A binder at this site has to cover exposed aromatic and aliphatic side chains on a set of helices while also accommodating the charged residues, mostly basic, that lie among them. The target is an RNA polymerase sigma-70 region 2 domain-containing protein from Exiguobacterium, and the binder is a 126-residue nanobody.

Target sequence: MRTDTELFKQIELKNKQALEALYDRYEKSLYLFLTRMLNDENRVQLTLRQIFQDVWTSPNQYPSIHGYLIKAVKQVRSQREPIH

Starting nanobody: QVQLVESGGGLVQPGGSLRLSCAASGFTLEGFIGISMGWFRQAPGQGLEAVAAISLSDGTTYYADSVKGRFTISRDNSKNTLYLQMNSLRAEDTAVYYCAALGRGPSGSPDSEVYWGQGTLVTVSS

The predicted pose of the binder on its target:
Amino acid sequence: MRTDTELFKQIELKNKQALEALYDRYEKSLYLFLTRMLNDENRVQLTLRQIFQDVWTSPNQYPSIHGYLIKAVKQVRSQREPIH
Amino acid sequence: QVQLVESGGGLVQPGGSLRLSCAASGFTLEGFIGISMGWFRQAPGQGLEAVAAISLSDGTTYYADSVKGRFTISRDNSKNTLYLQMNSLRAEDTAVYYCAALGRGPSGSPDSEVYWGQGTLVTVSS
Repeated sequence: MRTDTELFKQIELKNKQALEALYDRYEKSLYLFLTRMLNDENRVQLTLRQIFQDVWTSPNQYPSIHGYLIKAVKQVRSQREPIH
Repeated sequence: QVQLVESGGGLVQPGGSLRLSCAASGFTLEGFIGISMGWFRQAPGQGLEAVAAISLSDGTTYYADSVKGRFTISRDNSKNTLYLQMNSLRAEDTAVYYCAALGRGPSGSPDSEVYWGQGTLVTVSS
């Protein structure tokens, strides 16, 4: 099984299959966690997308998915929700 | 079978202290290839709030602004336990506190990579 460190290295090289593998590895657990935290399906989907967009665009920002999750959670708490 | 069991909750006056424990069984903290473990709380009628979290890979911590300087998250791998030291407690800290672990276990649990405890109640009232 490829390690998360190996996947992040491949994502640095813009290997889309590595991002897909990381997504497949964590999507269910992140979804369940965020659903419990946010209890709002739209916010869950937006936050989940933001996490993996940040991994793709800045794969060196944090050593693991933990940092990307924390960043996303902080942004949700510090932002006002869109009014529609 | 992975389990997280919280303890240490109770009734305390404002300004008091409590230490919560989250005992892990069915895996070791060293063998859990996880994203993070943390403490989360829910006051009546409110959503879940992340209180503190720690990365199992490098020990990086997070604290909600409302608890910074008052709460400390830590772990003891030899006892397979996560702690939350809560000092200078306030009425707004009243909540059920949950321990959670997010990530993959050593064997890769087939049904979930998120584990939640059942919660321990902390009541802060004068």

Every structure and effect here comes from computational modelling of the interface, not from measurement. Numbering is sequential along each chain and follows no antibody scheme. Residues belong to the nanobody unless marked as the target's.

At the start, framework residues F40, L48 and W116 cover a patch formed by target F33, R36 and M37. S36 in CDR1 and S55 in CDR2 lie against target H66, while CDR3 reaches from target R25 to F33.

In round 1, G34D with I35G outperforms the start in silico and becomes the parent, the design that further substitutions build on. In CDR1, G34 has no stable partner, whereas D34 makes a backbone hydrogen bond to target H66 and rests against target D4 despite their like charges. Position 35 only grazes target H66 either way. The hydrogen bond may help, but the two substitutions cannot be separated.

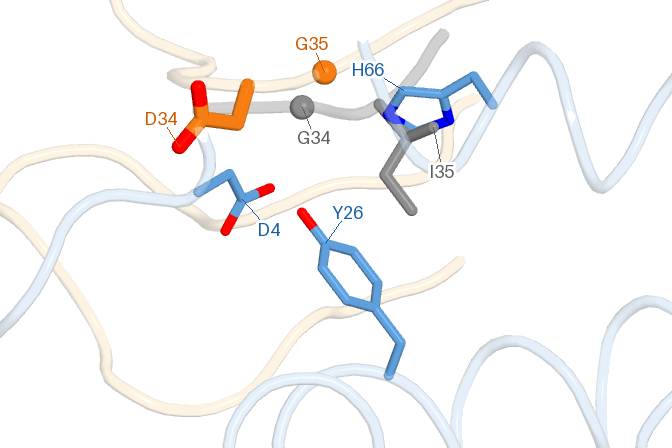
G34D and I35G near target D4, Y26 and H66, with the old binder laid onto the new pose (old side chains gray, new ones orange, target residues blue). Dashes in these pictures mark polar contacts in a single prediction; the text follows the consensus of the predictions, so the two can differ.

Round 2, S36K, is predicted to bind far worse. The parent's serine sits against target H66 and hydrogen-bonds to it, while the lysine variant cannot be placed reliably. A long cation probably does not fit here.

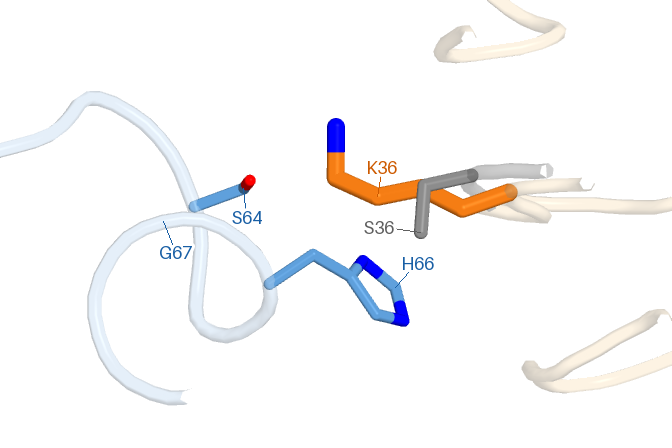
S36K beside target S64, H66 and G67.

Round 3 tests R104Y in CDR3, and the predicted effect is negative. Both side chains lie against target R25. Tyrosine removes a close pairing of positive charges and adds a hydrogen bond to target R2, so the contacts do not explain the loss.

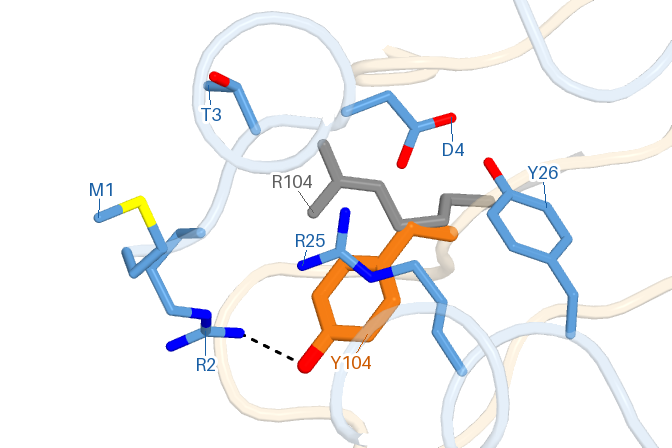
R104Y with target R2, D4, R25 and Y26.

P110D, in round 4, is computed to be favorable and is carried forward. This CDR3 proline touches only target M1. Aspartate keeps that contact and adds a salt bridge and a backbone hydrogen bond to target R25. Giving that arginine an acidic partner is the likely benefit.

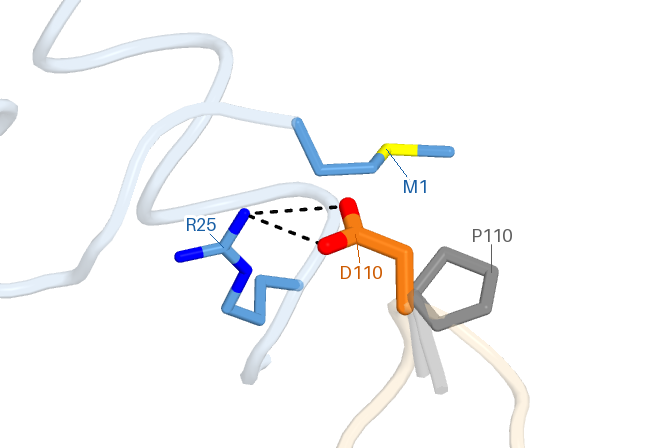
P110D beside target M1 and R25.

Round 5 combines D34M and R104Y and underperforms by a wide margin in silico. M34 leaves target D4 and H66 for target M1 and R25, and Y104 lies against target D24 as well as R25. The nanobody shifts, and D110 loses its backbone hydrogen bond to target R25. Since R104Y alone cost less in an earlier parent, methionine may add to the damage.

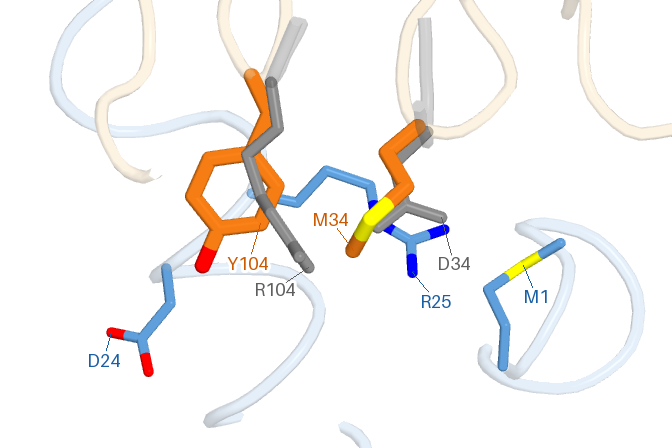
D34M and R104Y near target M1, D24 and R25, with the old binder overlaid on the new pose.

With S36K and D110G, the round 6 variant is expected to be a much weaker binder. No dependable binding geometry emerges. Glycine cannot form the salt bridge to target R25, but the lysine, which replaces a partner of target H66, had a similar effect alone.

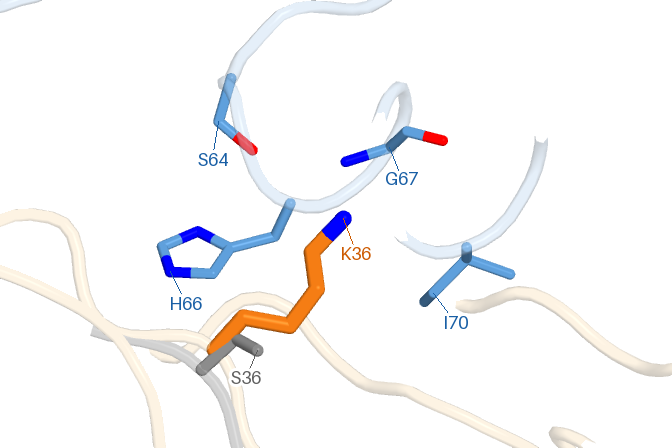
S36K among target S64, H66, G67 and I70.

Round 7 brings D34P and G35A, and the predicted effect is strongly negative. The complex is too uncertain for new contacts to be read. Both substitutions restrict the backbone, which could disturb the parent's hydrogen bond from position 34 to target H66.

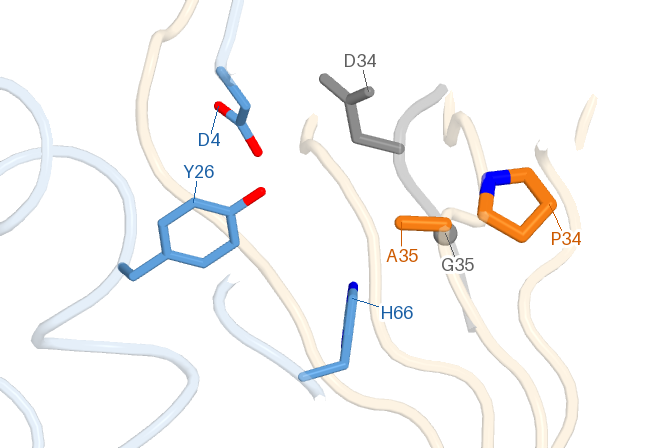
D34P and G35A laid onto the parent's pose, near target D4, Y26 and H66.

In round 8, D34S is predicted to bind worse. Serine retains the backbone hydrogen bond to target H66 but loses contact with target D4. This suggests that the aspartate side chain itself contributes, even beside another acid.

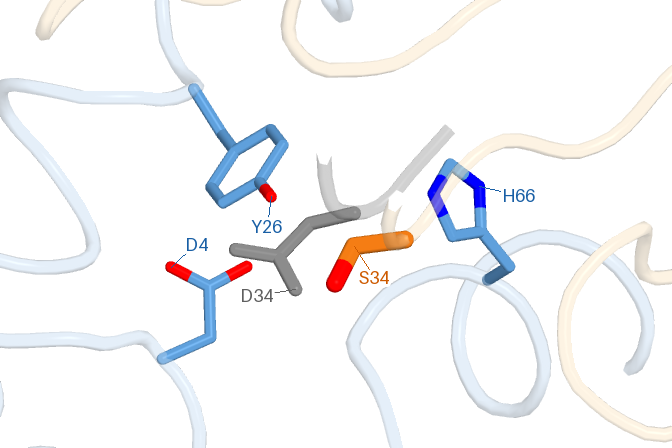
D34S with target D4, Y26 and H66.

L102P and D111Y, paired in round 9, are computed to be highly unfavorable. In the parent's CDR3, L102 nestles among target Y26, S29, F33 and H66, while D111 only brushes target D24 and R25. The variant has no reliable placement. Trading a well-packed leucine for proline is a plausible cause, though it is not tested alone.

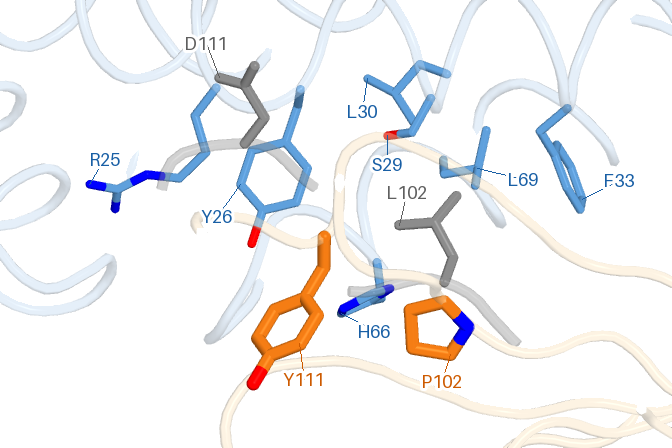
L102P and D111Y laid onto the parent's pose, near target R25, Y26, S29, F33 and H66.

Round 10, G35L with D110P, underperforms in silico. L35 finds no lasting contact where glycine skimmed target H66, and the restored proline gives up the salt bridge and hydrogen bond to target R25. That loss agrees with round 4, although the leucine may also matter.

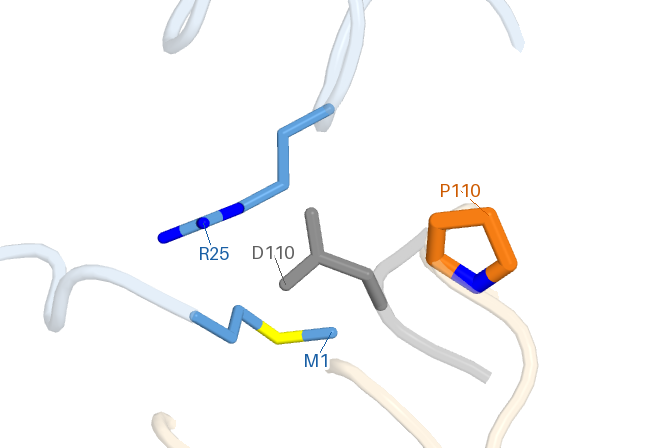
D110P beside target M1 and R25.

For L102F in round 11, the predicted effect is negative. The ring keeps leucine's contacts with target Y26, S29 and H66 and reaches target L30 and L69, but loses target F33. The bulkier, flatter side chain apparently fits less well.

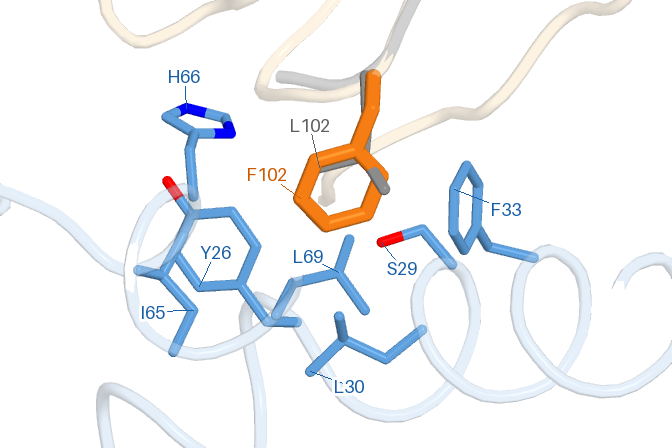
L102F among target Y26, S29, L30, F33, H66 and L69.

Round 12 joins S36T to R104N and is predicted to bind far worse. T36 adds a backbone hydrogen bond to target H66 and contacts with target F33 and L69, whereas N104 hardly reaches target R25. The nanobody moves, separating D34 from target D4, L48 from target M37 and E49 from target R77. The local gains seem not to repay these losses.

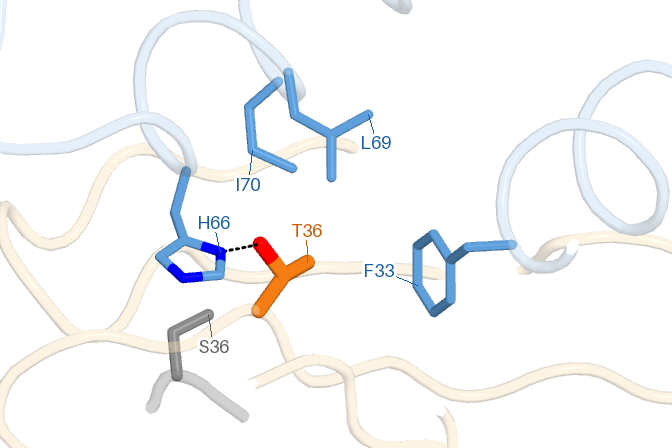
S36T with target F33, H66, L69 and I70.

In round 13, G105L with D111T is expected to give a stronger binder, and both CDR3 substitutions enter the parent. Position 105 has no persistent target contact before or after, and position 111 stays at the fringe of target D24 and R25. L102 even loses target F33, so the contacts leave the gain unexplained.

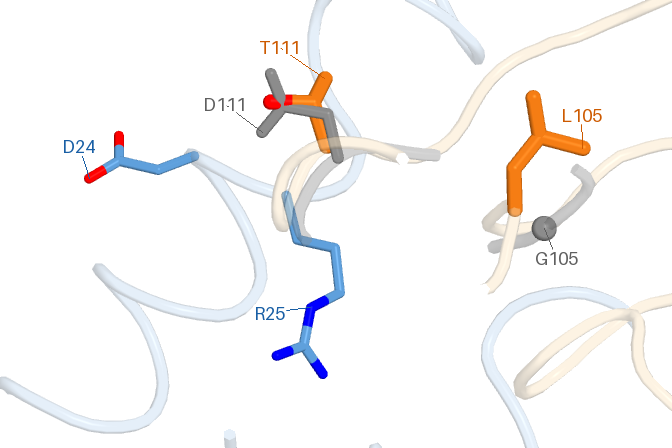
G105L and D111T, shown with target D24 and R25.

Round 14, D34T with L102I, is computed to be unfavorable. In this parent D34 hydrogen-bonds to both target H66 and the backbone of target D4, and threonine keeps neither bond. I102 exchanges target Y26 for target S29 and gains a backbone hydrogen bond to target H66. Either substitution could be responsible.

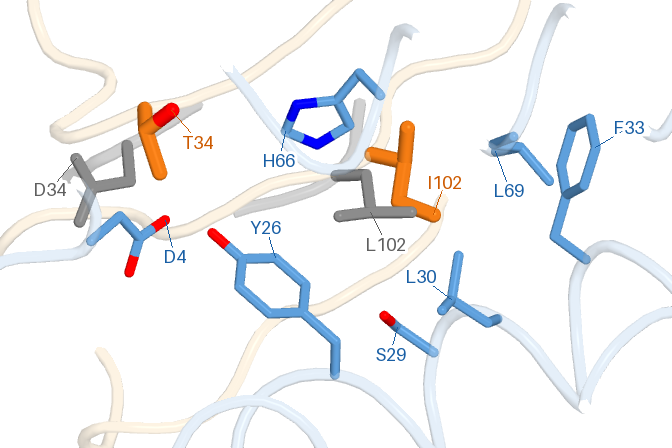
D34T and L102I near target D4, Y26, S29 and H66.

R104D and T111D, in round 15, greatly underperform in silico. The parent's R104 forms a salt bridge with target D4 and lies along target R25. D104 makes only a main-chain hydrogen bond to target R25, D111 has no stable partner, and the nanobody binds in a different pose. Charge reversal at 104 is a plausible contributor.

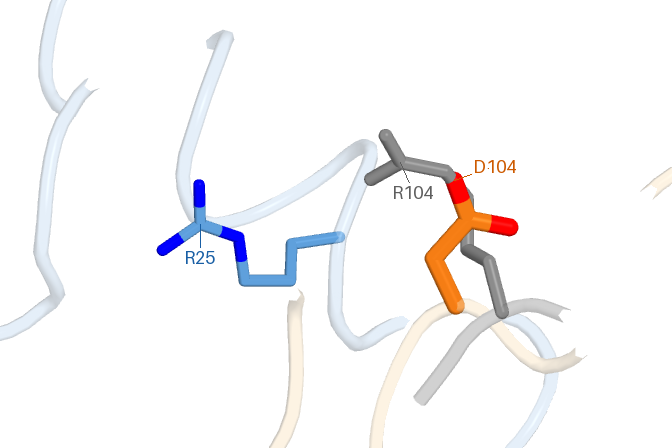
R104D beside target R25, with the old binder overlaid on the new pose.

Round 16 introduces S109D and T111Y, and the predicted effect is about neutral, so the parent stays. Position 109 makes no regular contact with either side chain. Y111 engages target D24 more fully than threonine does, but D34 loses its hydrogen bond to target D4 and S112 no longer packs against target R25. These changes may cancel.

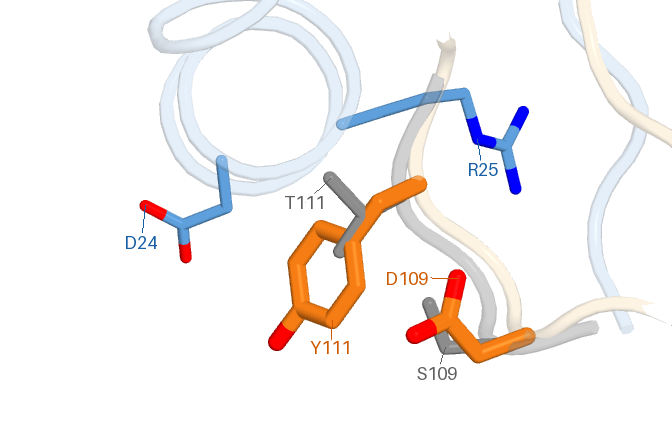
S109D and T111Y, shown with target D24 and R25.

In round 17, D34G with R104D is predicted to bind worse. Glycine loses the hydrogen bonds to target D4 and H66. D104 makes a main-chain hydrogen bond to target R25 but lacks the salt bridge to target D4. The pose shifts, taking F40 from target M37 to target H66 and L69, perhaps because two polar anchors go at once.

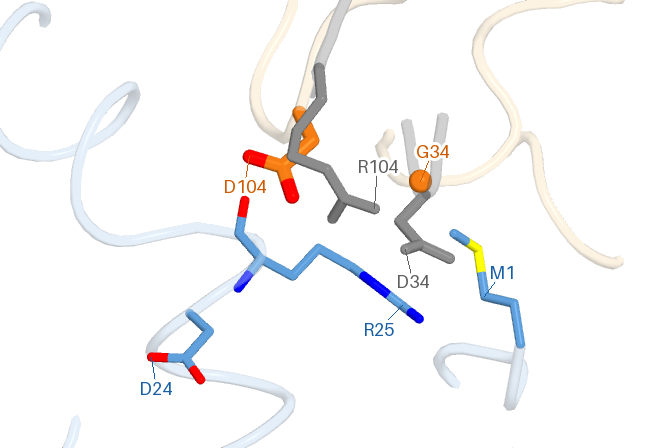
D34G and R104D near target M1, D24 and R25, with the old binder overlaid on the new pose.

The best design overall is that of round 13. It carries G34D, I35G, G105L, P110D and D111T and is predicted to bind far better than the start, with a confidently modelled interface.

Final nanobody: QVQLVESGGGLVQPGGSLRLSCAASGFTLEGFIDGSMGWFRQAPGQGLEAVAAISLSDGTTYYADSVKGRFTISRDNSKNTLYLQMNSLRAEDTAVYYCAALGRLPSGSDTSEVYWGQGTLVTVSS

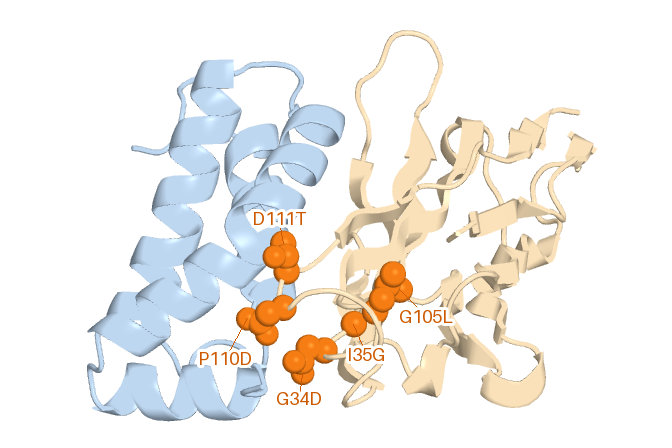
The final complex, with the target pale blue, the nanobody pale orange and side chains that differ from the start as orange spheres.

The predictions favor a nonpolar face flanked by specific polar partners. F40, L48, V114 and W116 cover the target helix around F33, and Y62 meets target I70, although none of these nanobody positions is varied. Near target H66, the preferences are aspartate at 34, a small serine at 36 and leucine at 102. Around target R25, they are arginine at 104, which also pairs with target D4, and aspartate at 110 for its salt bridge, with S112 adding hydrogen bonds to target R25 and S29. G35, L105 and T111 belong to the favored design, but their individual roles are unresolved.

The predictions argue against lysine at 36, serine at 34, aromatic rings at 102 or 104, and proline at 110. Combinations that put proline at 34 or 102, or remove the arginine at 104, also fare poorly. Added contacts do not ensure better predicted binding here, and a nearby like charge is not reason enough to replace a residue.